The target is thiopurine S-methyltransferase from Oceanospirillum.

Target sequence: MDKAFWHQRWQEERIGFHRDEVHPALPAYWSYPPHGDSGVVFVPLCGKSNDMVWLAQQGWQVIGVELSAKAIEAFFEAQHLTPVRTEVADHLSCYEAGAYRIYCGDIFHLHRKQLAQVCAVYDRAALVALPEAMRQRYAFHLAQMLSPGVRMLLVSLEHDNPSGPPFSVELEELTWLFGANFEVKILAHLPEDERQVVDVVYQLVRKGKQNLKEVMRKIKSE

Starting minibinder sequence: MSEREKVEAVISALEKIIKEVDKIGEKAKQKKFSKKELRYNINLAEAQATNAALKGKKAFKKVGNKEKKKIVVKLLEEIIEKLDKIIEEAKQ

None of these binders has been made or tested; all structures and binding outcomes are computed predictions.

Problem: Does N43V/A49F/N51G undermine what the starting binder already does well against the target?

Solution: Yes, predicted binding weakens, so the start remains the parent sequence. In the parent, binder N43 rests on target F140, A49 on target L212, and N51 hydrogen-bonds to the target backbone at W176 and A180. The mutant cannot be placed reliably. Glycine cannot make those side-chain bonds and phenylalanine may crowd the space alanine fills, but neither effect is isolated.

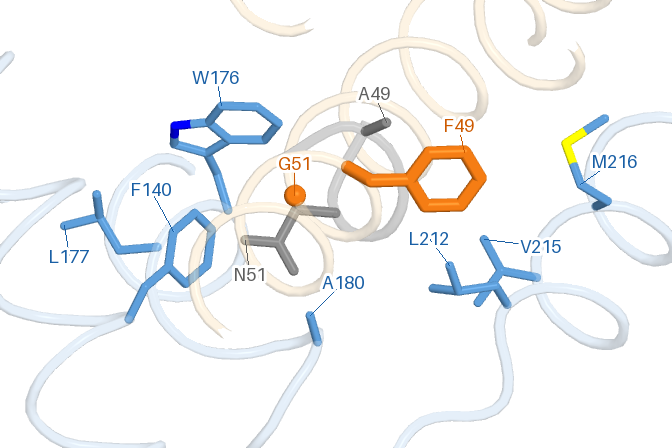
N51G and A49F near target F140, W176, A180 and L212, with old side chains gray, new ones orange and target residues blue. Here and below, any dashes link polar atoms that lie close in one sampled model; the discussion ignores those that don't recur across predictions.

Problem: How is binding affected by A49P/E77R?

Solution: Negatively, in the prediction, and the parent stays. Binder A49 touches target L212, while E77 lies against target M216 and forms a salt bridge with K220. No dependable model of the mutant complex emerges. Proline may distort the binder's second helix, and arginine may repel the target lysine that glutamate attracts.

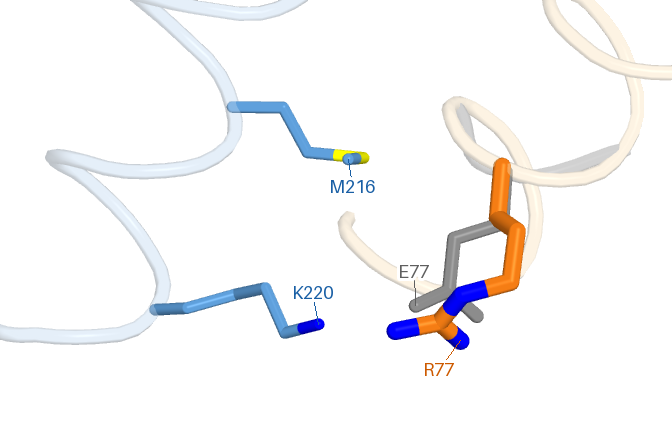
E77R laid onto the earlier design's pose, beside target M216 and K220.

Problem: Does L76P/E77M compromise binding relative to the parent sequence?

Solution: Yes, it compromises predicted binding and is dropped. Both original residues, in the binder's third helix, contact target M216. The mutant's position is uncertain, but methionine cannot keep the salt bridge to target K220, and proline lacks the backbone hydrogen that helps hold a helix together. Either could contribute.

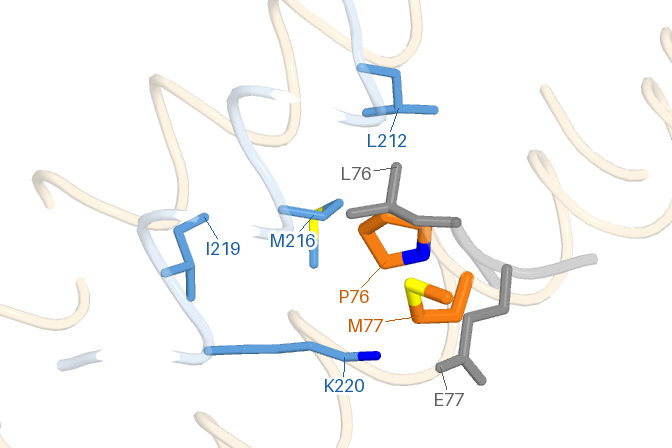
L76P and E77M with target L212, M216, I219 and K220.

Problem: Is the N41E/K57R mutant worth pursuing for binding?

Solution: Yes, it is predicted to bind far better and becomes the parent sequence. In the binder's second helix, N41 has no consistent partner, whereas E41 forms a salt bridge with target R137. R57 keeps the lysine's contacts with target K218 and I219 and its salt bridge with E222, though its charge sits near the positive K218. Binder L44 also gains contact with target R137, and K55 a hydrogen bond to target T175. The new charge pair is a plausible contributor, but the two substitutions cannot be credited separately.

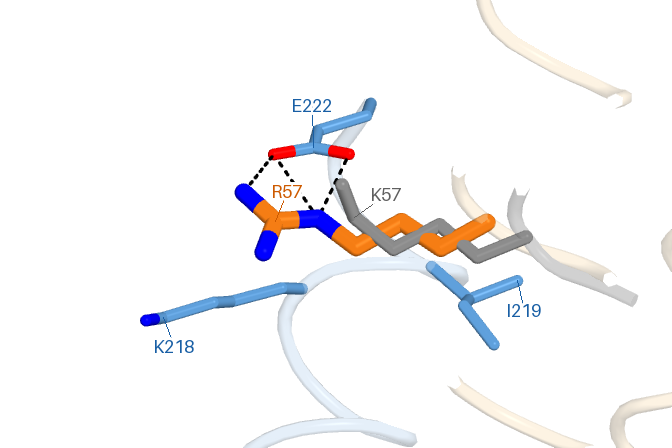
K57R with target K218, I219 and E222.

Problem: True or false: R57I strengthens binding to the target.

Solution: False; predicted binding gets much weaker, so R57 stays. Isoleucine still touches target K218 and I219, and binder K69 gains contacts, but the salt bridge to target E222 disappears. That attraction appears to outweigh any repulsion from K218.

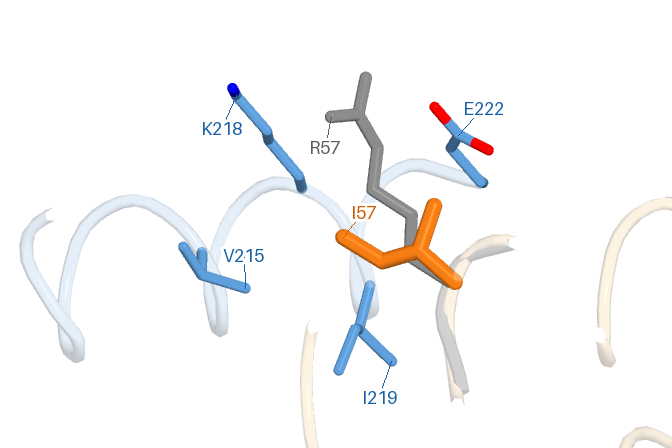
R57I with target V215, K218, I219 and E222.

Problem: Does E37P/T50D undermine what the parent sequence already does well?

Solution: Yes, it severely undermines predicted binding and is discarded. Binder E37 has no lasting target contact, while T50 nestles against target A180 and Q210. Without a trustworthy mutant pose, the cause is a guess: proline may disturb the second helix, or aspartate may bury a charge with no partner.

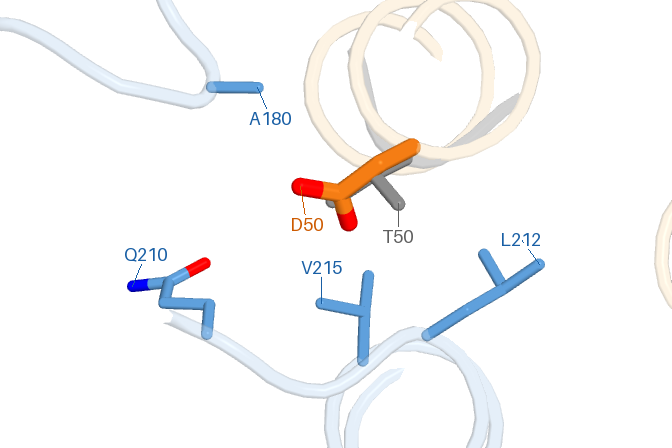
T50D with target A180, Q210, L212 and V215.

Problem: How is binding affected by L44P?

Solution: It isn't, really, according to the prediction, and the parent is kept. Binder L44 lies against target R137 and F140, contacts that proline gives up. Binder Y40 and A13 lose contacts too, while M1 and K6 in the first helix reach target W176, and K6 pairs with target E172. These gains may offset the losses.

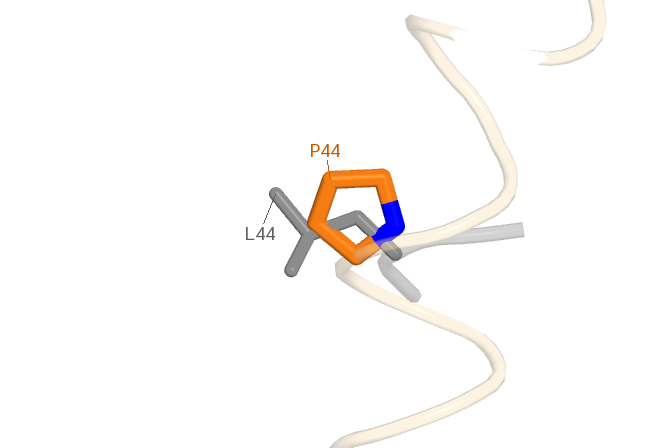
L44P, with the old binder laid onto the new pose and no target residue close enough to draw.

Problem: Does L44F compromise binding relative to the parent sequence?

Solution: No, it is a predicted improvement, and F44 joins the parent sequence. The ring keeps leucine's contacts with target R137 and F140 and extends to Q136, although binder Q48 loses its hydrogen bond to that glutamine. A broad aromatic face probably covers this helical patch more fully.

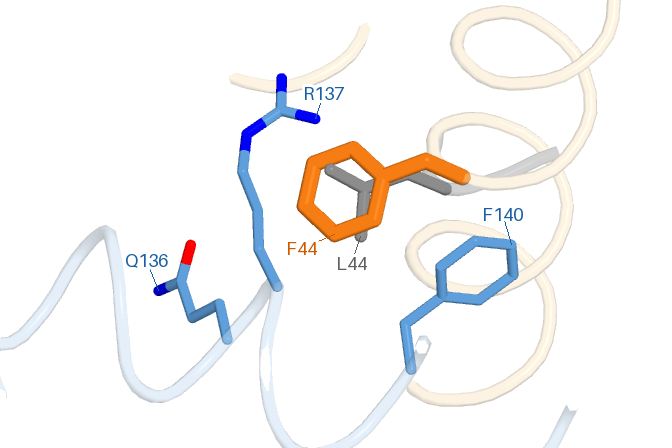
L44F with target Q136, R137 and F140.

Problem: Is the Y40F/N51F mutant worth pursuing for binding?

Solution: No, it is predicted to bind far worse. Binder F40 touches target R137 and F140 but lacks tyrosine's hydrogen bond to H141. F51 spreads over target T175, W176, G179 and A180, yet gives up asparagine's bond to the W176 backbone. Binder K55 also loses its links to target E172 and T175, while Q48 regains its bond to target Q136. The added greasy contact seems a poor exchange for the lost polar pairings.

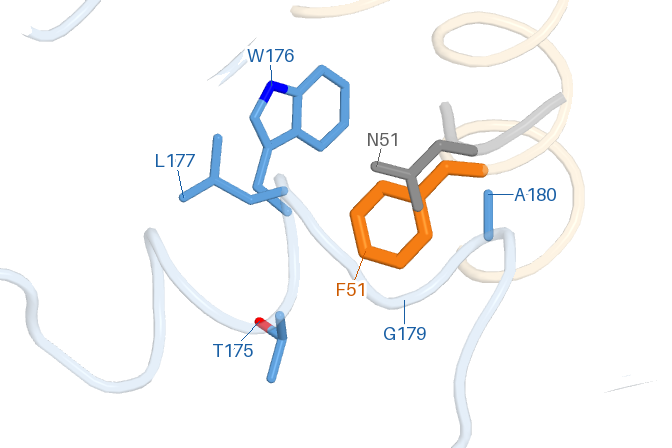
N51F with target T175, W176, G179 and A180.

Problem: True or false: L76A strengthens binding to the target.

Solution: False; computed binding is essentially unchanged, and the parent keeps L76. Alanine still reaches target M216 and also meets L212. Binder E46 and T50 gain hydrogen bonds to the target's L212 backbone, while F60 parts from target I219, and E77 and I80 from target M216. The trade appears roughly even.

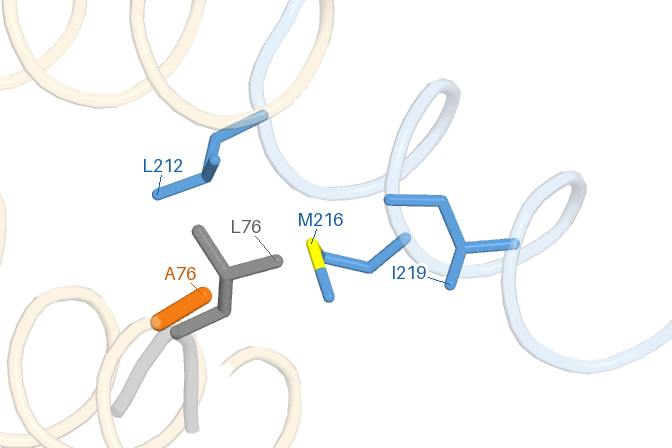
L76A with target L212, M216 and I219.

Problem: Does Y40F alone undermine what the parent sequence already does well?

Solution: Yes, predicted binding falls sharply, so Y40 stays. The ring still rests on target F140, but removing the hydroxyl removes the hydrogen bond to target H141. Binder Q48 again recovers its bond to target Q136. In this parent, a large ring at position 40 seems to need its polar tip, and this substitution could account for much of the Y40F/N51F result.

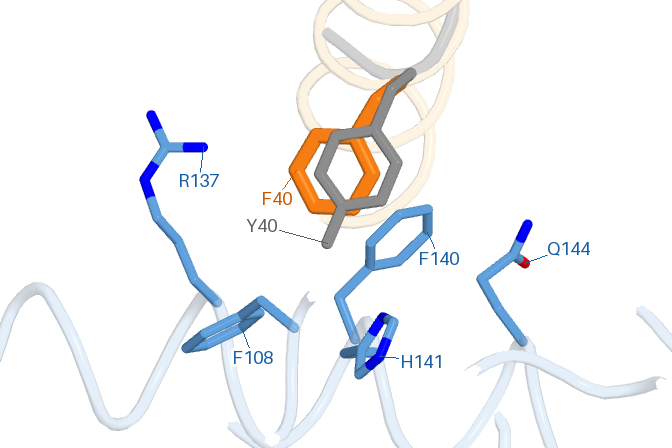
Y40F with target F108, R137, F140 and H141.

Problem: How is binding affected by A47N/Q48L/L76A?

Solution: Positively, by prediction, and all three substitutions enter the parent sequence. Binder N47 keeps alanine's contact with target F140 and adds a hydrogen bond to N181. L48 settles against target Q136, which Q48 only grazes, and A76 still meets target M216. Binder E46 and T50 gain contacts around target N211, as F60, E77 and I80 lose some packing. Since L76A alone is neutral, the gain probably involves N47, L48 or both.

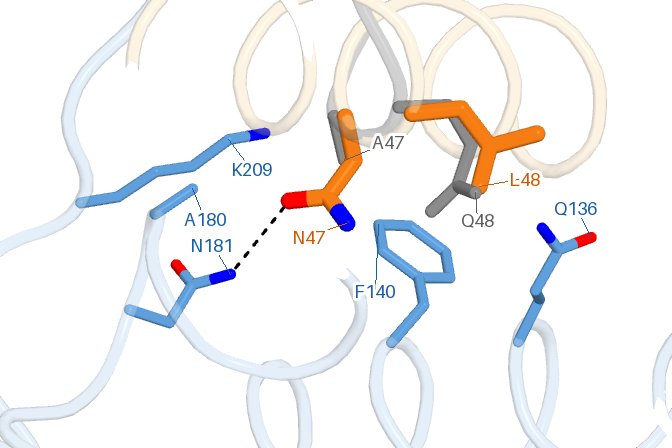
A47N and Q48L with target Q136, F140, A180 and N181.

Problem: Does I80T compromise binding relative to the parent sequence?

Solution: No, it matches the parent in modelled binding, but is not adopted. In the binder's third helix, I80 touches target L212 and K213, whereas the smaller threonine reaches only K213. Binder A76 picks up the L212 contact, perhaps compensating, and K69 loses a hydrogen bond to the backbone of target I219.

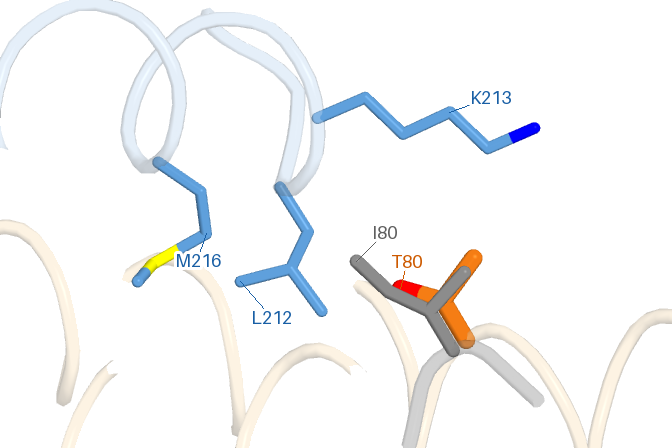
I80T with target L212, K213 and M216.

Problem: Is the Y40I mutant worth pursuing for binding?

Solution: Not for binding, which is predicted to be about the same, so Y40 remains. Isoleucine only brushes target F140 and cannot hydrogen-bond to target H141. The contacts do not explain why this is tolerated when Y40F is so costly. The parent has changed in between, which may matter, but the hydrogen bond is evidently not always required.

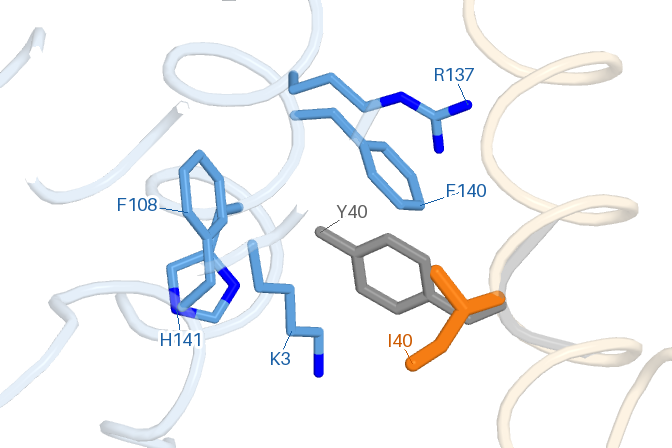
Y40I with target F108, R137, F140 and H141.

Problem: True or false: E41W strengthens binding to the target.

Solution: False; expected binding is essentially unchanged, and E41 stays. Tryptophan replaces the salt bridge to target R137 with packing against it, and binder Y40 gains a hydrogen bond to the same arginine. Arginine can accommodate an acid or an aromatic ring, which may explain the tie.

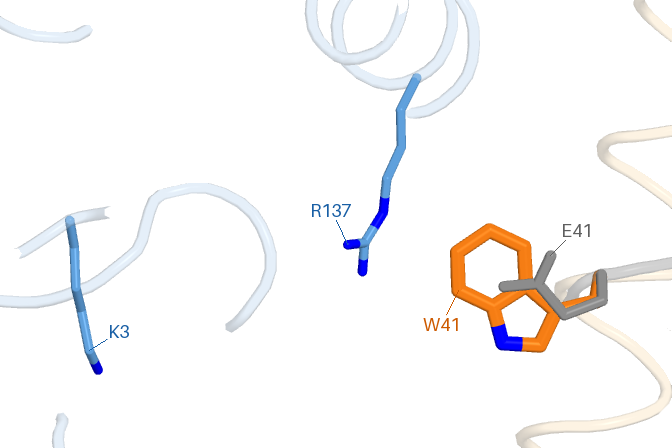
E41W with target K3 and R137.

The best design overall carries N41E/L44F/A47N/Q48L/K57R/L76A. It is predicted to bind far better than the start, with a confidently modelled interface.

Final sequence: MSEREKVEAVISALEKIIKEVDKIGEKAKQKKFSKKELRYEINFAENLATNAALKGRKAFKKVGNKEKKKIVVKLAEEIIEKLDKIIEEAKQ

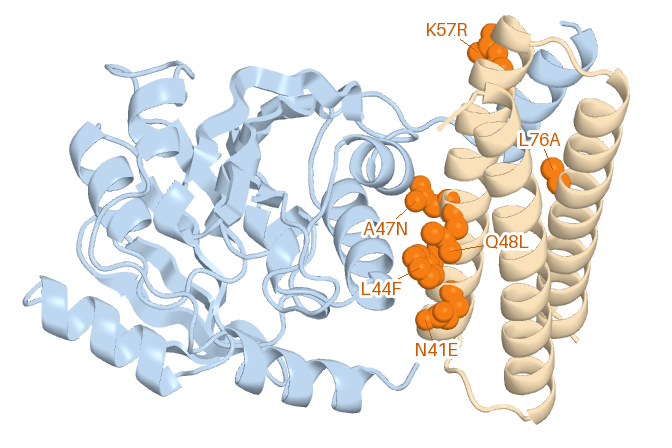
The final complex, with the target pale blue, the binder pale orange and side chains that differ from the start as orange spheres.

The predictions favor a binder whose second helix carries most of the interface. The clearest preferences are an aromatic ring at binder position 44, over target Q136, R137 and F140, and a long positive side chain at 57, reaching target E222. Asparagine at 47, bonding to target N181, and leucine at 48 are favored as part of a group. Position 41 can meet target R137 with either glutamate or tryptophan. Binder T50, N51 and K55 supply hydrogen bonds, and E77 and D84 pair with target K220 and K213, though none is varied alone.

Smaller side chains are tolerated at binder positions 76 and 80, and tyrosine is the safest choice at 40. The predictions argue against phenylalanine at 40 and against trading the charge at 57 for a hydrophobic side chain. Less certainly, because these substitutions come in combinations, they discourage replacing N51 or E77, putting an acid at 50, and placing proline in the helices, with the neutral L44P as the exception.